# Designing a minibinder against the acetyltransferase YdaF

The target is ribosomal N-acetyltransferase YdaF from Burkholderiaceae: MCLIGTCGLAINGAFRSASIGFELERRFWGQGLVHEALSSIVDHAYDRWDINRIQATTDLDNQASIGLLRSLGFIEEGIMRQWGYWKDAFHDVRLFSLIKAERPIYPTA

The starting binder has 75 residues: SIEEKIRKVRAVYEKAKKDPNVTAKEVADELRNKYGFDVEIFRVPYDENTSIDIVEVILKEDGEVRNIPFFFVNQ

Modelled complex:
């Protein structure tokens, strides 16, 4: 048994939405295990919480996260200008979202 | 605070990263027994010989809610 990673969902009940971030062990990057774990978490979140939207942000050039979010059915909405602040500078980020009714049906093995 | 609880969950995660033999049950038991957190475990089948265990921690404080799953592969 090996730890794959973790994620965090911050639930905003007032807007019936959540923000998701994830941290994945590098050796599992690009594998179907990560996709399966996150798709299960997303489905479970929609079943457990009264939410309609899950959103995520990525660094502009984080191709691994961009690809993973797209494979989960997230849609890029655009660039949030200077949304991030770290290392004494402001940073643009990409905004992705998944709407409950638009969730893909993932093939089973 | 919710931030203090998140730091404790983070500490458990960082400790689990260093233990190649840790199980989802052991992590869930630590979260429940040491910190009293609300924890659920469930399993997602992946293929004939592989499944994914998910340890889901739910933190609530002052109207804030955080859901923090850990994912483990079983082979």
């Amino acid at each position: 048994m090996c730890l794959i990673g973790t994620c965090g969902l911050a639930i905003n009940g007032a807007f019936r939405s959540a923000s998701i971030g994830f941290e994945l062990e590098r050796r599992f990057w690009g594998q179907g295990l990560v996709h399966e774990a996150l798709s299960s978490i997303v489905d479970h979140a929609y079943d457990r919480w009264d939410i309609n939207r899950i959103q995520a942000t990525t660094d502009l050039d984080n191709q691994a996260s961009i690809g993973l979010l797209r494979s989960l059915g997230f849609i890029e909405e655009g660039i949030m200008r200077q949304w991030g602040y770290w290392k004494d500078a402001f940073h643009d980020v990409r905004l992705f979202s998944l709407i409950k009714a638009e969730r893909p049906i993932y093939p089973t093995a | 605070s919710i931030e203090e609880k998140i730091r404790k969950v983070r500490a458990v995660y960082e400790k689990a990263k260093k233990d190649p033999n840790v199980t989802a049950k052991e992590v869930a038991d630590e979260l429940r027994n040491k910190y009293g957190f609300d924890v659920e475990i469930f399993r997602v089948p992946y293929d004939e010989n592989t499944s994914i265990d998910i340890v889901e921690v739910i933190l609530k404080e002052d109207g804030e809610v955080r859901n923090i799953p850990f994912f483990f592969v079983n082979q």

The binder's third strand pairs with the target's backbone from C2 to I11. Its other strands cover the target helix bearing L33, A37, I41 and H44, while its helix reaches target E23 and E25. All structures and shifts in binding here come from computation, not experiment. Each round changes the parent, the best design so far.

## The paired strands and their neighbors

Round 1. What does F72L do, where the phenylalanine rests against target M1, C2 and L3?

Prediction: Stability is about the same, and the parent stays. Leucine keeps target M1 and L3 but loses C2, suggesting that the ring adds little in this setting.

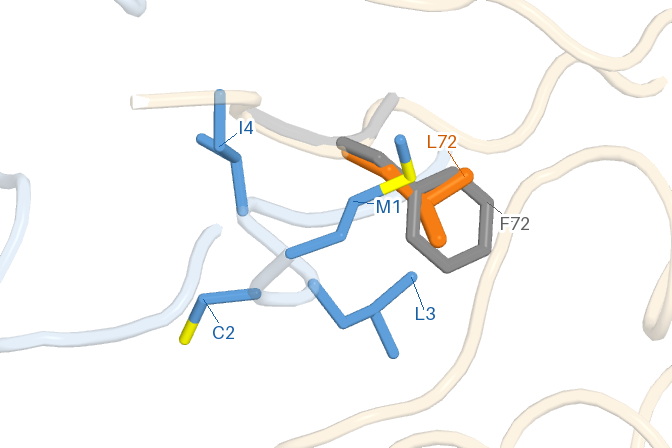
F72L beside target M1, C2, L3 and I4, with the old side chain gray, the new one orange and the target blue. Dashes in these pictures mark polar contacts in a single prediction; a bond that most other predictions lack is treated as absent in the text.

Round 2. How does N67V+P69E fare? N67 makes a backbone hydrogen bond with target L9, while P69 bonds with target T6 and C7 and touches I41.

Prediction: The pair stabilizes the complex and is carried forward. The new residues only graze the target, but the strand pairing slips by one residue: binder R66, I68, F70 and F72 take the places of V65, N67, P69 and F71. Removing proline, which lacks a backbone NH, may allow this new register, though neither change is tested alone.

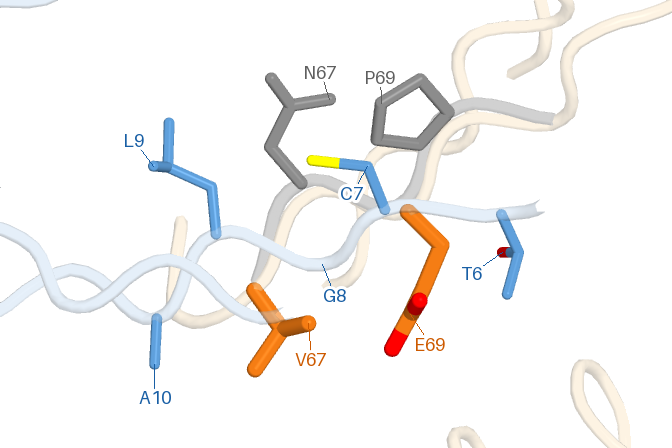
N67V+P69E along target T6 to A10, with the old binder laid onto the new pose.

Round 3. What follows from E56Q+V67M? E56 hydrogen-bonds to target H44 and forms a salt bridge with R48; V67 skims target L9 and A10.

Prediction: The complex is about as stable, so neither is kept. Q56 holds its bond to target H44 but loses the salt bridge. M67 pairs with target L9, locally restoring the earlier register, and reaches H44, A45 and W49. Gains and losses may cancel.

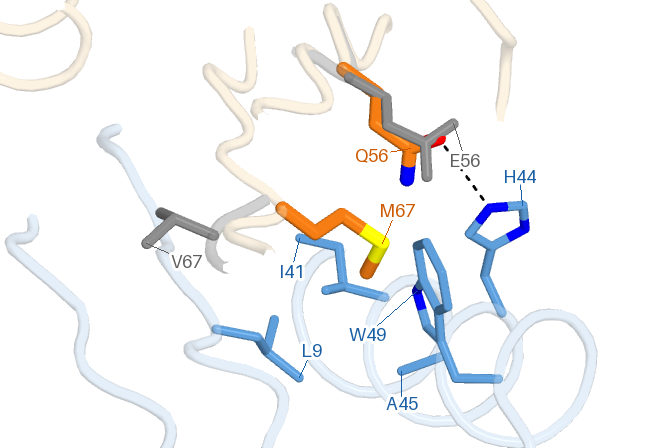
E56Q+V67M near target L9, H44, A45 and W49, with the old binder laid onto the new pose.

Round 4. What about D62G+I68V? D62 sits in a loop with no lasting target contact, while I68 pairs with target L9 and leans on L9, I11 and W49.

Prediction: Stability holds level, and the parent remains. G62 is likewise unengaged. V68 retains the backbone bond and target W49, which may be enough here.

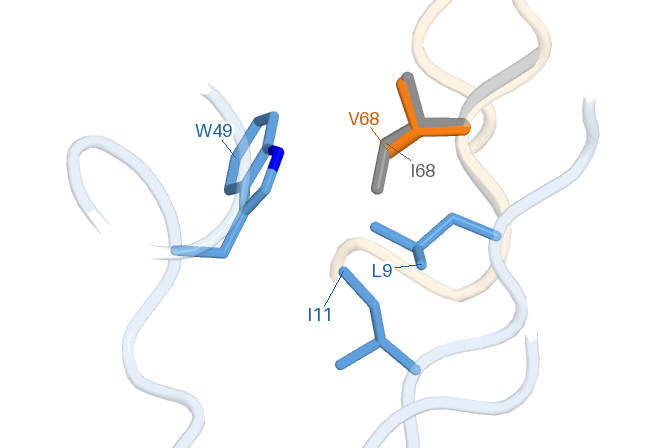
I68V beside target L9, I11 and W49.

Round 5. Does I54L+E69I matter, with I54 lying against target I41 and E69 brushing target T6 to G8?

Prediction: There is no appreciable effect, and both are set aside. L54 still meets target I41, and I69 stays marginal, so the glutamate's charge seems an unlikely source of the gain in round 2.

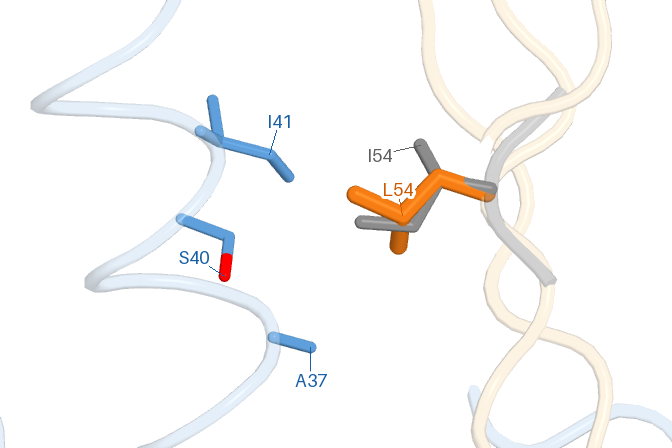
I54L beside target A37, S40 and I41.

## The groove between strand and helix, and its flanks

Round 6. What does F72L do in the shifted register? F72 now pairs with target I4 and G5 and also contacts T6, C7, L24, A37, L38 and I41.

Prediction: This time it stabilizes the complex and joins the parent. Leucine keeps the backbone bonds but no longer reaches target C7, L24 or L38. The smaller side chain may fit this groove with less strain. The same change can thus have different effects once a residue's surroundings move.

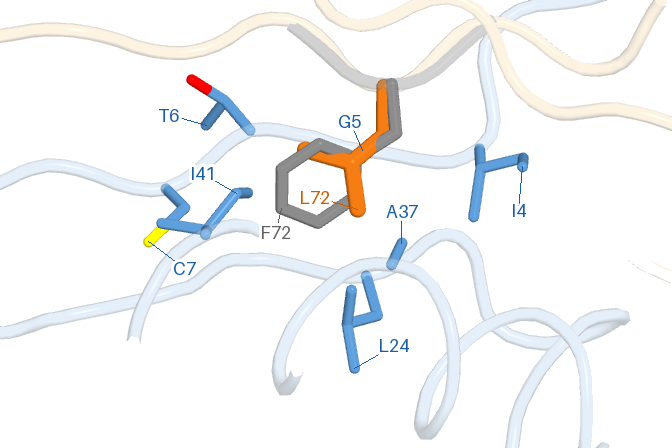
F72L among target I4, C7, L24, A37 and I41.

Round 7. What comes of V44Y+F70S? V44, on the first strand, touches target E36 and S40. F70 bonds to the backbone at target T6 and C7 and nestles against L9, I41 and H44.

Prediction: The complex is destabilized, and the pair is dropped. Y44 touches only target S40, and S70 keeps only the bond to target C7. Serine probably leaves a hydrophobic space unfilled, although the tyrosine may also contribute.

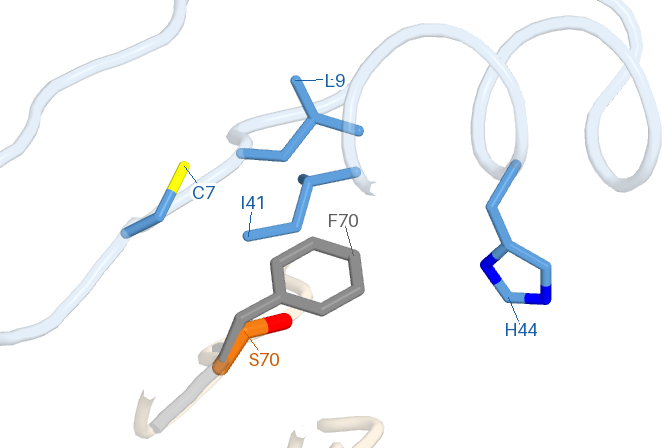
F70S beside target C7, L9, I41 and H44.

Round 8. How about V65T+L72P, where V65 touches target W49 and L72 occupies the groove, paired with target I4 and G5?

Prediction: These changes greatly destabilize the complex and are discarded. P72 leaves the groove for target M1 and L3, and T65 pairs with target I11, recalling the starting register. Proline cannot donate a backbone hydrogen bond, so broken pairing is the likely cause.

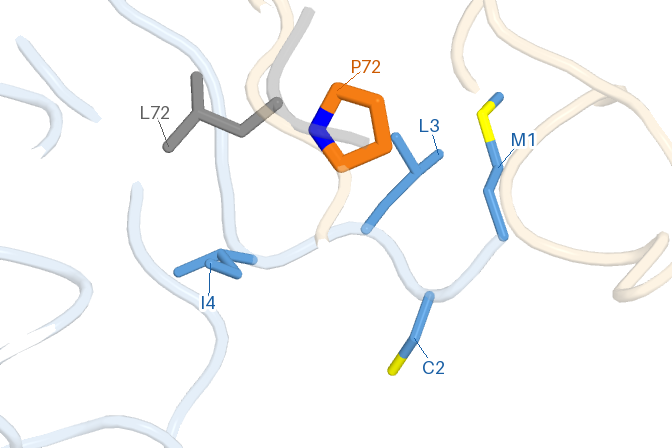
L72P near target M1 to I4, with the old binder laid onto the new pose.

Round 9. What happens with R10F+I58Q? R10, on the binder's helix, forms a salt bridge with target E23; I58, on the second strand, meets target W49.

Prediction: Together they destabilize the complex, so the parent stands. F10 touches target T6, and Q58 adds a hydrogen bond to target W49. These apparently fail to repay the loss of the salt bridge and of binder Y13's bond to target E25.

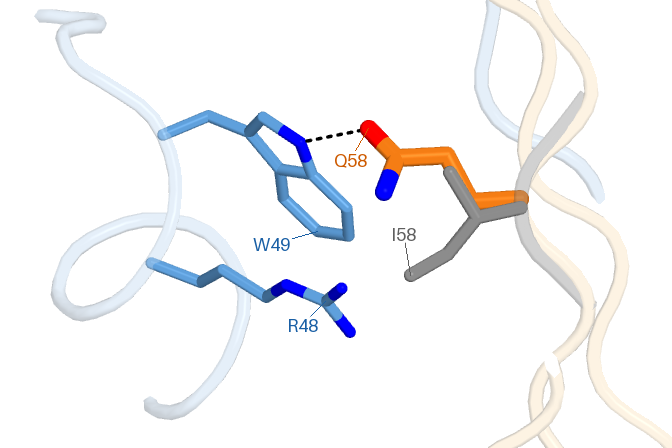
I58Q beside target R48 and W49.

Round 10. What does F70M+L72F do to the groove, where both current residues press on target I41?

Prediction: The complex loses stability, and neither change is retained. M70 gives up target T6, L9 and H44, while F72 regains target C7, L24 and L38. Reversing round 6 probably costs something, and thinner packing at position 70 may add to it.

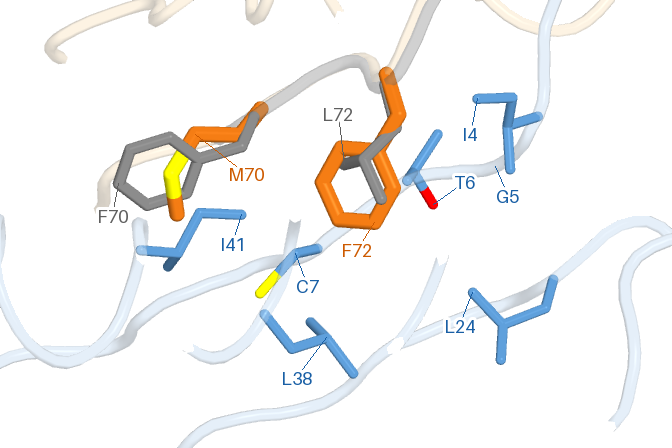
F70M+L72F among target I4, C7, L24, L38 and I41.

## The target's N-terminal segment

Round 11. What is the effect of V73L, where the valine lies just within reach of target C2, L3 and I4?

Prediction: Stability is essentially unchanged, and valine stays. Leucine settles against target C2 and L3, but binder F71 loses target L3 and binder T23 loses target M1, perhaps an even trade.

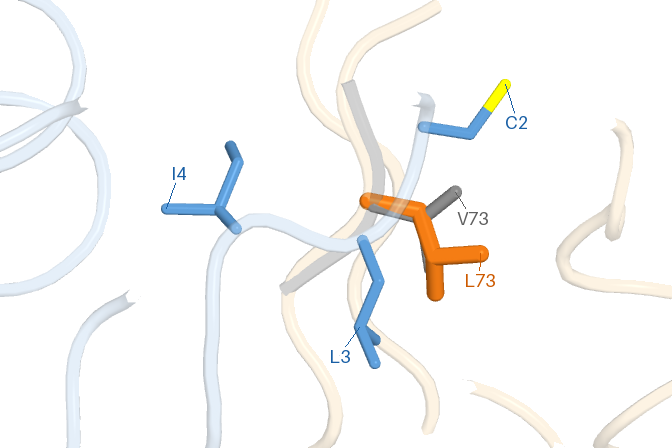
V73L beside target C2, L3 and I4.

Round 12. How does N74K+Q75N turn out? N74 pairs with target C2 and touches I4, and the terminal Q75 rests on target M1.

Prediction: The complex is stabilized, giving a new parent. K74 keeps the backbone bond and lies against target C2, I4, F28 and L33, while N75 has no lasting contact. Lysine's long hydrocarbon stem plausibly covers this nonpolar patch.

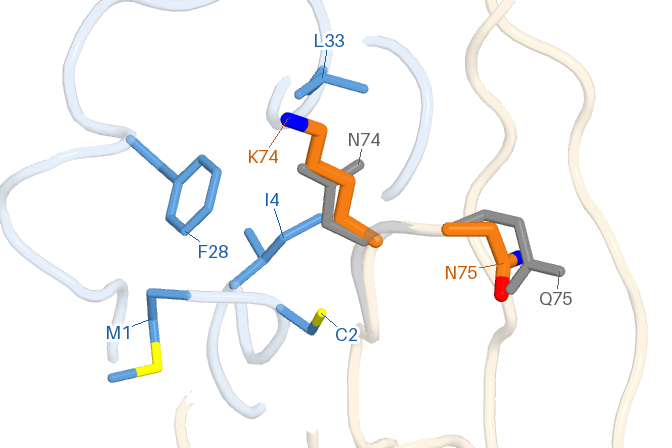
N74K+Q75N near target M1, C2, I4, F28 and L33.

Round 13. What does K74N do alone, with the lysine spanning target C2, I4, F28 and L33?

Prediction: It destabilizes the complex, so K74 remains. Asparagine touches only target M1, and both it and binder P20 lack their backbone bonds to target C2. This isolates position 74 and supports lysine as the useful change in round 12.

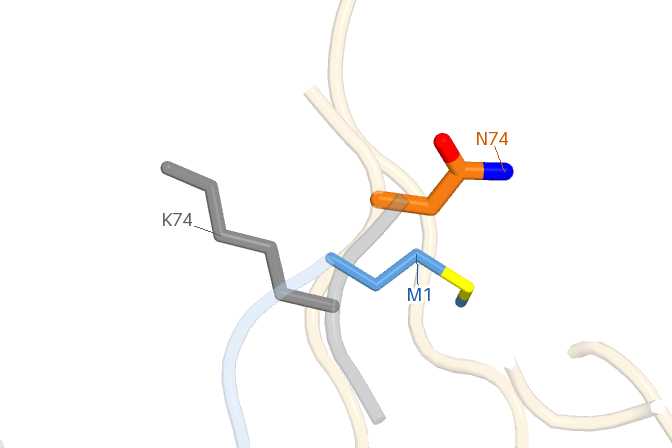
K74N near target M1, with the old binder laid onto the new pose.

## The middle and edges of the interface

Round 14. What results from Y13H+F70V? Y13, on the binder's helix, covers target L3, G5 and T6 and hydrogen-bonds to E25. F70 sits among target C7, L9, I41 and H44.

Prediction: The pair is destabilizing and is left behind. H13 keeps only target T6, and V70 loses target T6, L9 and H44. Either smaller side chain could be responsible.

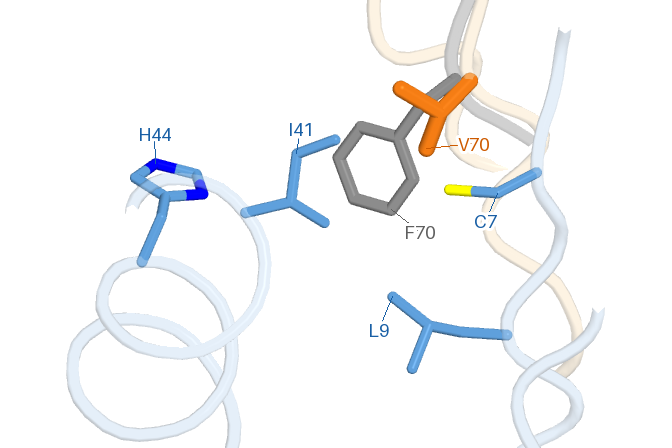
F70V beside target C7, L9, I41 and H44.

Round 15. What about R66F+E69D, where R66 pairs with the backbone of target I11 and E69 lightly meets target T6 to G8?

Prediction: The changes destabilize the complex and are not adopted. The pose shifts: F66 lies on target G8, L9 and A10 without the I11 bond, and D69 bonds with target T6 and C7, as P69 once did. Placing its charge against hydrophobic target I41 may be costly.

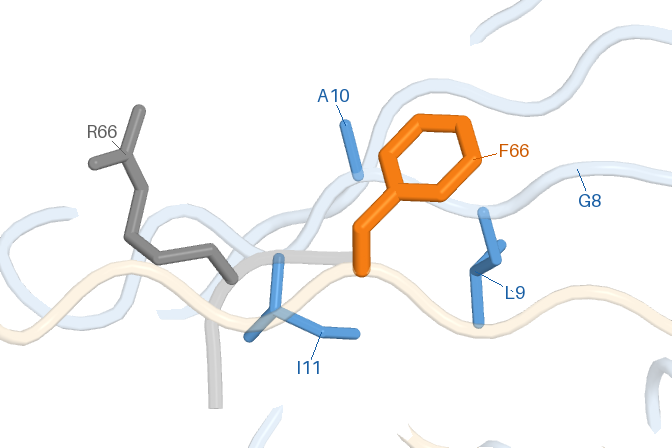
R66F beside target G8, L9, A10 and I11.

Round 16. What does T50V+R66S bring, with T50 on the second strand grazing target L33 and R66 paired with target I11?

Prediction: The complex is neither clearly stabilized nor destabilized, and the parent stays. V50 remains peripheral, and S66 preserves the bond to target I11, suggesting that position 66 works mainly through its backbone.

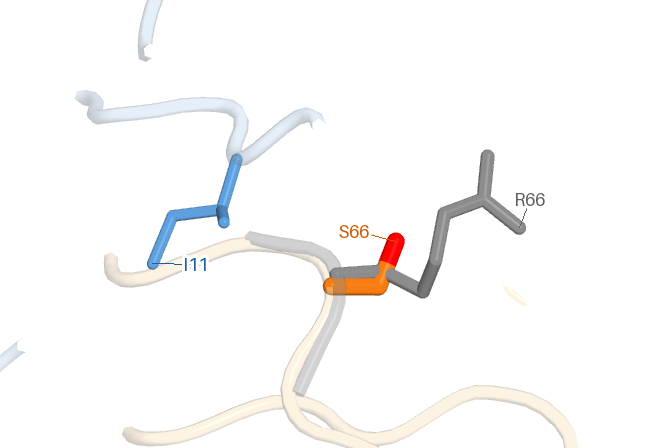
R66S beside target I11.

## What the target wants from a binder

The best design carries N67V+P69E+F72L+N74K+Q75N and is predicted to form a far more stable complex than the starting binder, with a confidently modelled interface: SIEEKIRKVRAVYEKAKKDPNVTAKEVADELRNKYGFDVEIFRVPYDENTSIDIVEVILKEDGEVRVIEFFLVKN

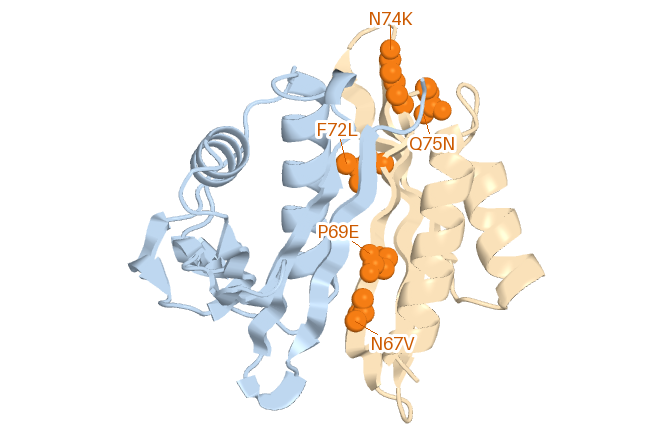
The whole final complex, with the target pale blue, the binder pale orange and side chains that differ from the start as orange spheres.

The predictions favor a strand that pairs with target I11, L9, C7, G5, I4 and C2 through binder positions 66, 68, 70, 72 and 74. In that register they prefer leucine to phenylalanine at 72, and lysine's long side chain to asparagine at 74. Phenylalanine appears best suited to 70, although its replacements always come with another change. Valine is tolerated at 68 and serine at 66.

Around this strand, the favored designs keep binder R10 against target E23, binder Y13 bonded to target E25, and hydrophobic side chains at 54 and 58 over target I41 and W49. The predictions argue against proline at 72, smaller residues at 70, and combinations that pull the strand out of register in the groove.